# Fitting a nanobody to an SH3b domain

A loop tyrosine, offering both an aromatic face and a hydroxyl group, is the most distinctive residue of this site on an SH3b domain-containing protein from Actinomycetes. Near it lie strands and loops that mix polar and hydrophobic side chains.

Target sequence: MILGGAFLTAPAASAASLPSACNLIVTQTKEASTSVNLRSGPGTSYTSLGILATGVDFTEYCTKDYAWSYGKVTSGANKGKTGWVKYSLLNPVES

Starting nanobody: QVQLQESGGGLVQAGSSLRLACAATGSFFSIYPMGWYRQAPGKQRGMVAIITSGGSTGYADSVKGRFTISRDNAKNTVYLQMNSLKPEDTATYYCHAQELLSGGVVPRARHYWGQGTQVTVSS

In silico complex, binder last:
Amino acid sequence: MILGGAFLTAPAASAASLPSACNLIVTQTKEASTSVNLRSGPGTSYTSLGILATGVDFTEYCTKDYAWSYGKVTSGANKGKTGWVKYSLLNPVES
Amino acid sequence: QVQLQESGGGLVQAGSSLRLACAATGSFFSIYPMGWYRQAPGKQRGMVAIITSGGSTGYADSVKGRFTISRDNAKNTVYLQMNSLKPEDTATYYCHAQELLSGGVVPRARHYWGQGTQVTVSS
């Protein structure tokens, strides 16, 4: 699976197209539990790329230490953007 | 299947401590990341703490330094020690387990939830 310009192999292609800061690869749907920044990196000092409203859908691709989630916004004003969201401000979506 | 049962909630004064427990039954507890979420009336559910099968932990900023998550694999139980409780900690607390499903191209997650235990902190 290719996520961007990475090479095409199963987990390796996913890992190559994901930020090196990620240390757990899992794909799941999440939603914002509050108004939250979408950031360019895994930390509060990184530039905000936009604010996700409560309830906005986010496909999580991987995490850094269960502290930061990297993924793609799939609803709302920032739909289509990729970036980092604080892990604790995302809720897993049931079924 | 994993079944989760919370206990230890109650009504306490601000500044007090409580210890929540989550007993897991039915499956391999020791291989699942586990955690605690909470939900106050009219609010979205939010993460409180997570503990991995290897014992690494993570916390919401609002509880860091006051709450401690731990696990006892021999008892299939996860604990949340809550110190210096504040009225803002008032919520229903839910135990959560995350089963990582490795059968596909990219691992997916299955989620299990307990019924919740009420924690009320009065000033």
């Amino acid at each position: 699976m290719i996520l961007g310009g990475a090479f095409l192999t199963a987990p390796a292609a996913s890992a190559a197209s994901l930020p090196s800061a990620c240390n757990l690869i899992v794909t799941q749907t999440k939603e914002a539990s509050t108004s939250v920044n979408l950031r360019s990196g895994p930390g509060t000092s990184y530039t905000s790329l936009g604010i996700l409203a409560t309830g906005v859908d986010f496909t999580e691709y991987c995490t850094k230490d269960y502290a930061w989630s990297y993924g793609k916004v799939t609803s709302g004003a920032n739909k289509g953007k990729t970036g980092w969201v604080k892990y604790s401000l995302l809720n897993p979506v049931e079924s | 299947q994993v079944q989760l049962q919370e206990s230890g909630g109650g009504l306490v004064q601000a500044g007090s401590s409580l210890r929540l427990a989550c007993a897991a039954t039915g499956s391999f507890f020791s291989i699942y990341p586990m955690g605690w979420y909470r939900q106050a009336p009219g609010k979205q559910r939010g993460m409180v703490a997570i503990i991995t099968s290897g014992g690494s932990t993570g916390y919401a900023d609002s509880v860091k330094g006051r709450f401690t998550i731990s696990r006892d694999n021999a008892k299939n139980t996860v604990y949340l020690q809550m110190n210096s409780l504040k009225p803002e900690d008032t919520a229903t607390y839910y135990c959560h387990a995350q089963e990582l499903l490795s059968g596909g191209v990219v691992p997916r997650a299955r989620h299990y939830w307990g019924q919740g235990t009420q924690v009320t902190v009065s000033s």

All structures and binding changes here came from computer prediction, with nothing measured in the lab. Numbering runs sequentially along each chain, following no antibody scheme.

At the start, the binder's CDR2 lay against that tyrosine, target Y66, while CDR3 reached target T27 and Q28. The framework met target Y87, S88, N91 and P92, and binder D61 formed a salt bridge with target K86. Each trial made substitutions in the binder and was compared with the template, the best design up to that point.

## Trial 1: A109S

A109 in CDR3 grazed target V26, T27 and Q28. The A109S variant showed greatly reduced predicted binding. The model could not place it reliably, so any cost of the added hydroxyl could not be traced to a contact.

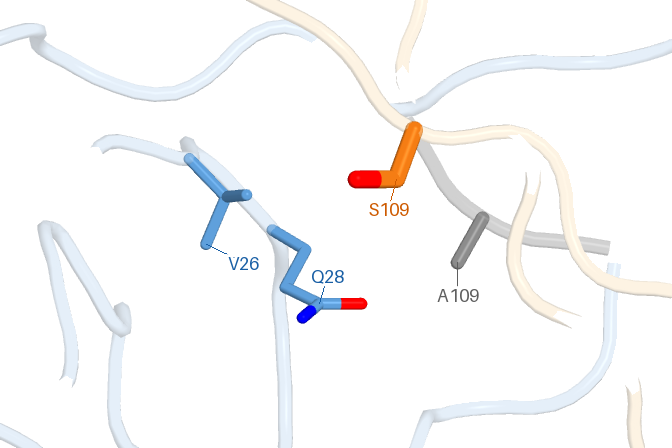
A109S beside target V26 and Q28, with the old side chain gray, the new one orange and target residues blue. The close-ups each come from a single predicted structure, whose polar contacts are dashed; only those that persist from model to model count as bonds in the text.

## Trial 2: L100G/V106T

In CDR3, L100 brushed target V26, and V106 brushed target I25 and T27. Upon L100G/V106T, the complex was predicted to form far less readily. No dependable binding geometry emerged. Both substitutions removed hydrophobic surface, a plausible cause, but their effects could not be separated.

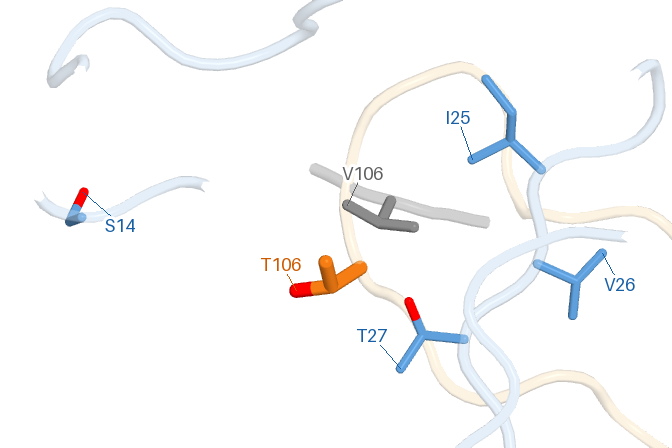
V106T with target S14, I25, V26 and T27.

## Trial 3: Q98E/H111N

Q98 in CDR3 lightly touched target Q28, Y66 and Y87, while H111 hydrogen-bonded to Q28 and rested on target P92. According to the model, Q98E/H111N likely enhanced binding, and it became the template.

E98 hydrogen-bonded to Q28 and Y66, and N111 kept the histidine's contacts. Binder V106 and P107 also settled against target I25, and R108 against target T27. The pair may have seated the whole loop better.

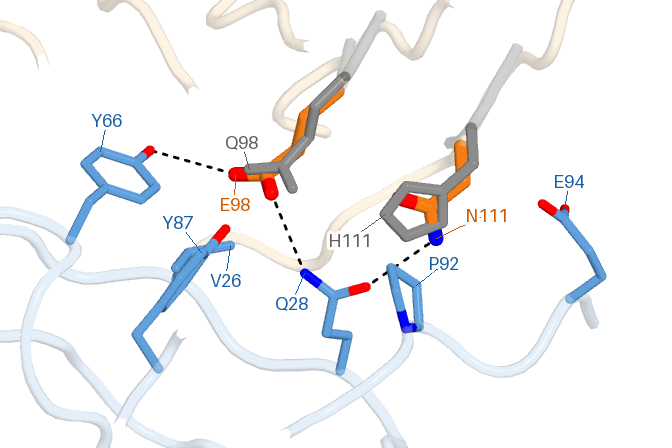
Q98E/H111N among target V26, Q28, Y66, Y87, P92 and E94.

## Trial 4: A109S

In the new template, A109 shared a backbone hydrogen bond with target T27 and leaned on target Q28. Basically, A109S pushed predicted binding downward, so alanine stayed.

Serine still met Q28, but the backbone bond disappeared, along with the contacts just gained at binder positions 106 to 108. In this setting, even a small polar addition seemed to unsettle the loop.

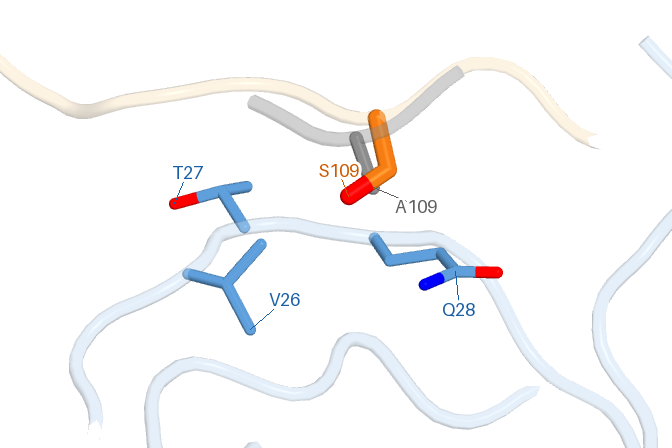
A109S next to target V26, T27 and Q28.

## Trial 5: L100N

L100 now lay against target V26. L100N was worth a look, because it impaired predicted binding, leaving the template unchanged.

Asparagine only skimmed target I25. Binder V106 lost I25, while R108 and the A109 backbone lost target T27. An amide is a poor partner for valine, and the leucine had probably helped support the loop.

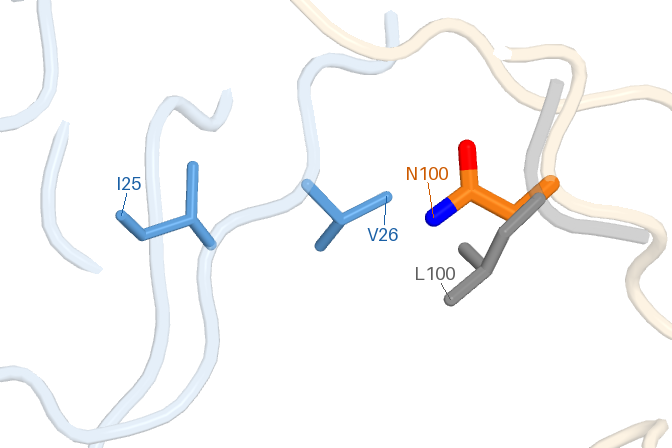
L100N near target I25 and V26.

## Trial 6: E98M

E98 held hydrogen bonds to target Q28 and Y66. Variant E98M, modelled against the target, gained affinity and became the template.

Methionine traded those bonds for nonpolar contact with Y66, and binder W113 lost its hydrogen bond to target E94. A flexible, uncharged side chain may have been easier to bury here than a carboxylate, which must shed tightly held water.

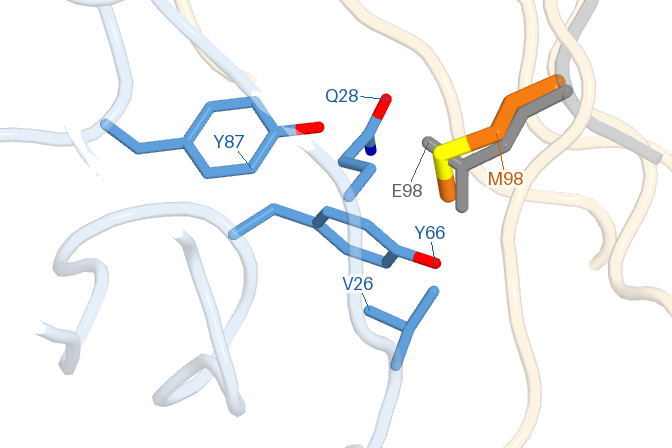
E98M with target V26, Q28, Y66 and Y87.

## Trial 7: T52S/S56L/S102R/V106I

T52 in CDR2 touched target Y66, and V106 touched target T27. Neither S56 in CDR2 nor S102 in CDR3 had a lasting partner. The T52S/S56L/S102R/V106I variant showed improved predicted binding, and all four substitutions were carried forward.

S52 kept Y66, L56 reached target D65 and Y66, and I106 spread across target A13, S14, I25, V26 and T27. R102 remained free. Binder W113 regained its bond to target E94, while M98 left Y66. Broader hydrophobic coverage probably helped, though no single substitution could be credited.

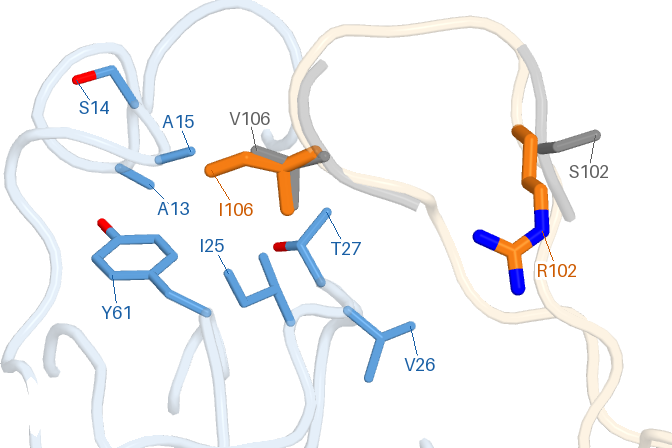
V106I and S102R, with target A13, S14, A15, I25, V26, T27 and Y61.

## Trial 8: L56N/A109I

L56 covered target D65 and Y66, while A109 bonded to the target T27 backbone and touched target Q28. Upon L56N/A109I, the modelled complex formed far less readily, and the pair was dropped.

N56 found no stable partner. I109 touched target V26 and Q28 but lacked the backbone bond, and binder R108 lost T27. Lost coverage of Y66, crowding by the branched isoleucine, or both could have been responsible.

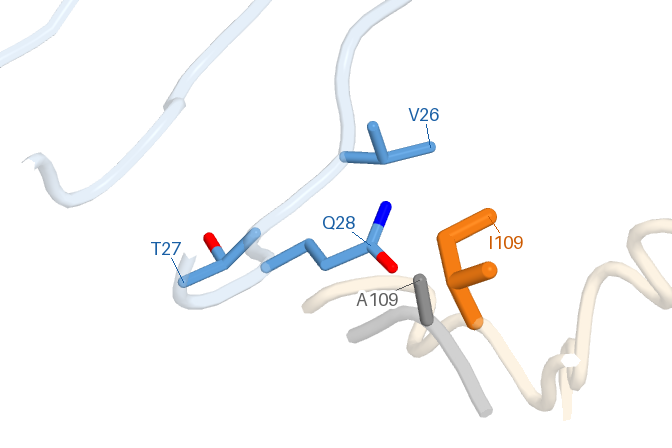
A109I against target V26, T27 and Q28.

## Trial 9: P33A/H96L

Binder P33 in CDR1 grazed target Y66, and H96 in CDR3 grazed target P92. By the model's account, P33A/H96L likely enhanced binding, making it the next template.

Both new side chains remained marginal contacts, so direct interactions did not explain the gain. Elsewhere, binder Y32 reached target V26 and I106 exchanged target S14 for L18, while N111 left P92 and W113 lost its bond to target E94. The loops may have repositioned subtly.

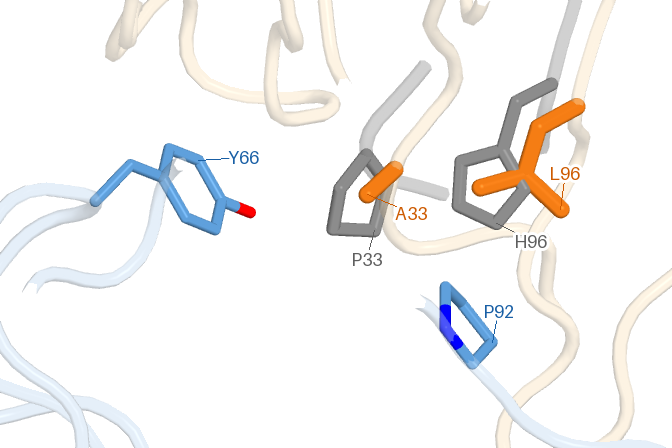
P33A/H96L with target Y66 and P92.

## Trial 10: S52D/L96V/I106L/N111I

S52 touched target Y66, L96 skimmed target P92, I106 covered target L18 and I25 to T27, and N111 hydrogen-bonded to target Q28. Together, S52D/L96V/I106L/N111I pushed predicted binding sharply downward and were discarded.

The binder shifted on the target. D52 added a hydrogen bond to Y66, but V96 and L106 had no persistent contacts, and I111 moved to target P92, V93 and E94. Losing CDR3's hold near I25 to Q28 probably outweighed the new contacts.

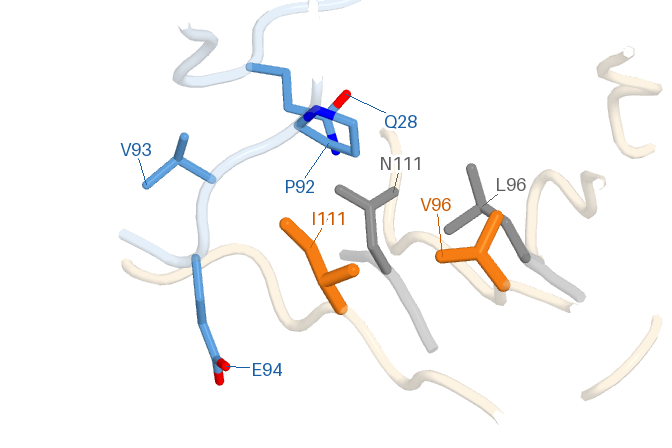
N111I and L96V near target Q28, P92, V93 and E94.

## Trial 11: L56P/P107I

L56 lay on target D65 and Y66, and P107 in CDR3 shared a backbone hydrogen bond with target T27. L56P/P107I was notable for impairing predicted binding, and the template stood.

P56 only brushed Y66. I107 kept the backbone bond and met target V26, but binder I106 lost target L18, I25 and V26. Proline restricts the backbone, so adding one and removing another may have reshaped both loops.

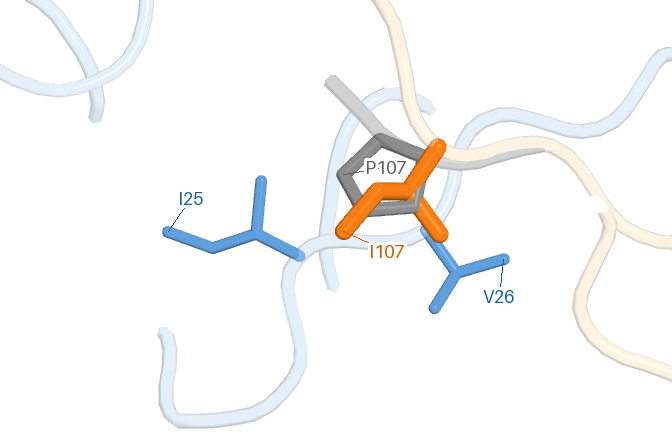
P107I beside target I25 and V26.

## Trial 12: I106V

I106 spanned target L18, I25, V26 and T27. Variant I106V, modelled against the target, had essentially unchanged affinity, so isoleucine was retained.

Valine kept I25 and T27 and met target A13 and S14 in place of L18 and V26. Either β-branched hydrophobic residue seemed adequate, suggesting that V106I had contributed little to the gain in trial 7.

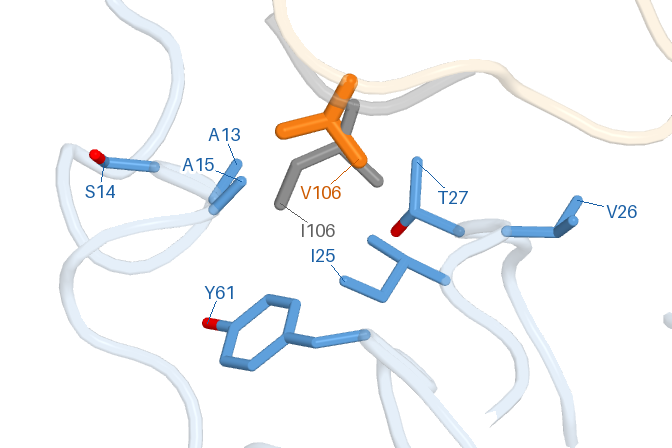
I106V among target A13, S14, A15, I25, V26, T27 and Y61.

## Trial 13: A109S/N111H

A109 held the target T27 backbone and touched target Q28, to which N111 hydrogen-bonded. The A109S/N111H variant showed reduced predicted binding and was set aside.

Those interactions all survived, and H111 added contact with target P92. In the framework, however, binder Y37 lost target N91, and Q44 lost target E31 and S33 while gaining T54. The larger histidine may have nudged the binder, though the serine could also have contributed.

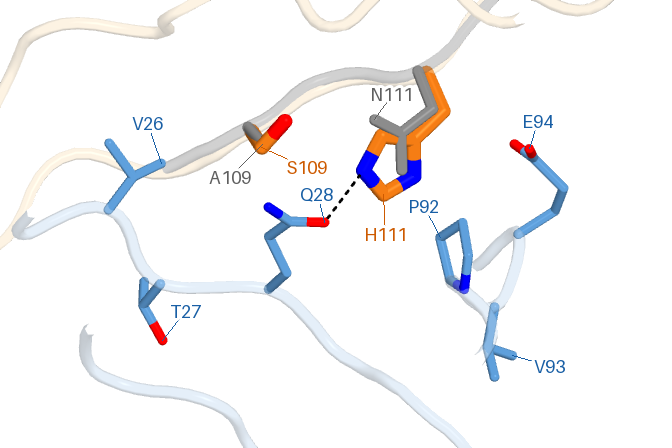
A109S/N111H with target V26, T27, Q28, P92, V93 and E94.

## Trial 14: I106V/A109S

I106 lay across target L18 and I25 to T27, with A109 at target T27 and Q28. Upon I106V/A109S, the complex was predicted to form about as readily, and the template was kept.

V106 only grazed I25 and T27, but S109 preserved both the backbone bond and the Q28 contact. Serine's cost thus seemed to depend on context, with this loop able to accommodate it.

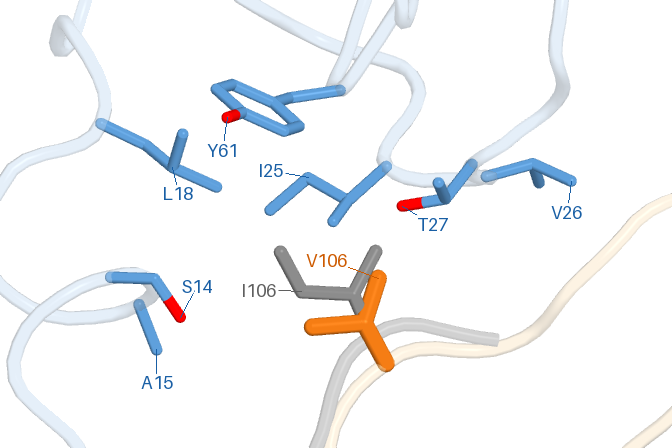
I106V with target S14, A15, L18, I25, V26, T27 and Y61.

## Trial 15: S52W

S52 sat against target Y66. From what the model showed, S52W likely diminished binding, so serine stayed.

Tryptophan kept Y66 and also reached target L24, so the contacts alone did not account for the loss. Its bulky ring may have fitted awkwardly where serine and threonine had sat comfortably.

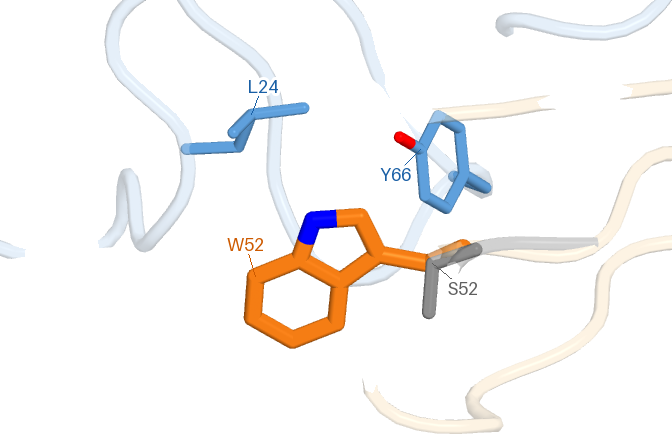
S52W with target L24 and Y66.

## Trial 16: P107I/N111E

P107 bonded to the target T27 backbone, and N111 to target Q28. In short, P107I/N111E pushed predicted binding far downward and was not kept.

The model gave no trustworthy arrangement of the complex. Since I107 had allowed one in trial 11, suspicion fell on E111, whose charge might repel target E94, but that substitution was not tested alone.

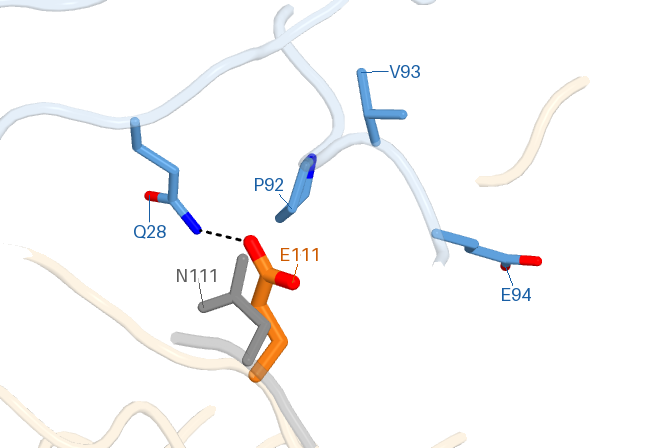
N111E near target Q28, P92, V93 and E94.

## Trial 17: G58V/L100Y

G58 in CDR2 skimmed target Y66, and L100 rested on target V26. G58V/L100Y was worth examining, because it weakened predicted binding, leaving the template in place.

V58 pressed against Y66 and Y100 kept V26. However, binder I50 lost target Y87, Y37 lost target N91, and Q44 lost its bond to target E31. Extra bulk at either position may have tilted the binder away from these partners.

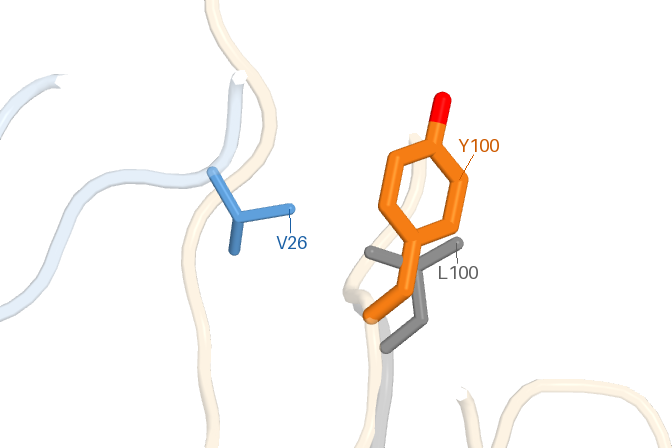
L100Y against target V26.

## Trial 18: Y32S/I106S

Binder Y32 in CDR1 covered target L24 and V26, while I106 covered target L18 and I25 to T27. Variant Y32S/I106S, modelled against the target, lost affinity and was dropped.

S32 merely brushed target Y66, and S106 hydrogen-bonded to the backbone of target A13. That bond probably could not make up for uncovering the hydrophobic patch.

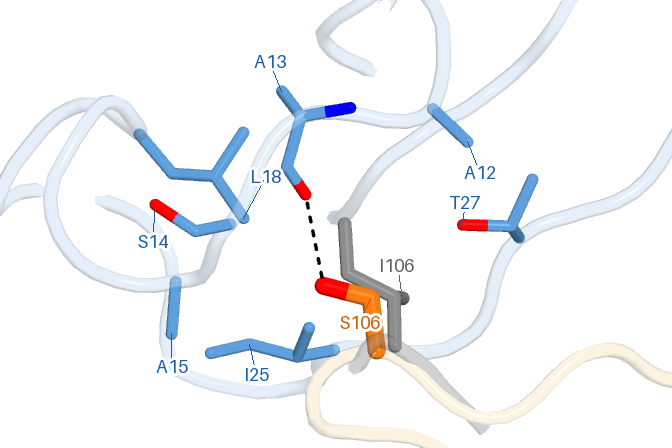
I106S among target A12, A13, S14, A15, L18, I25 and T27.

## What the target wants from a binder

The best design came from trial 9 and carried P33A/T52S/S56L/H96L/Q98M/S102R/V106I/H111N. It was predicted to bind far better than the starting nanobody, with a confidently modelled interface.

Final nanobody: QVQLQESGGGLVQAGSSLRLACAATGSFFSIYAMGWYRQAPGKQRGMVAIISSGGLTGYADSVKGRFTISRDNAKNTVYLQMNSLKPEDTATYYCLAMELLRGGVIPRARNYWGQGTQVTVSS

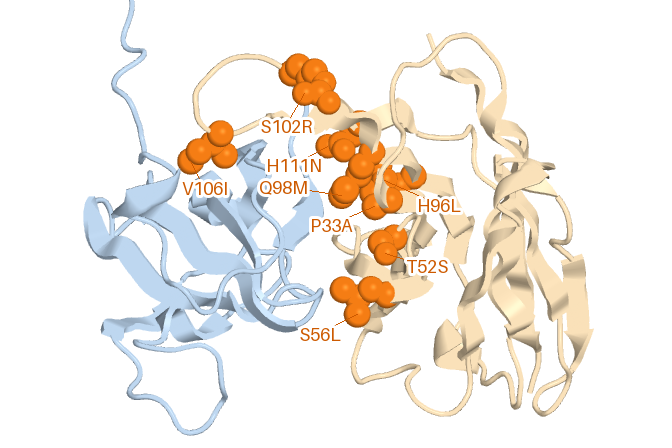
The whole final complex, with the target pale blue, the binder pale orange and side chains that differ from the start as orange spheres.

The predictions favored hydrophobic cover over target L18 and L24 to V26, supplied by binder Y32, L100 and isoleucine or valine at 106. They also favored backbone hydrogen bonds to target T27 from P107 and a small residue at 109, most reliably alanine. The best design met target Q28 with a compact, neutral amide at 111.

Around target Y66, the favored arrangement was I50, a small residue at 52 and leucine at 56, with methionine preferred to glutamate at 98. Binder Y37, Q44, R45, M47, D61 and W113 held target E31, S33, K86 to S88, N91 and P92, although these framework positions were never varied.

The predictions argued against asparagine at 100 and tryptophan at 52. Less certainly, because the substitutions came in combinations, they disfavored polar residues at 32, 56 and 106, added bulk at 58, 100 and 109, and a negative charge at 111. New contacts generally did not pay when they came at the expense of CDR3's hold on target I25 to Q28.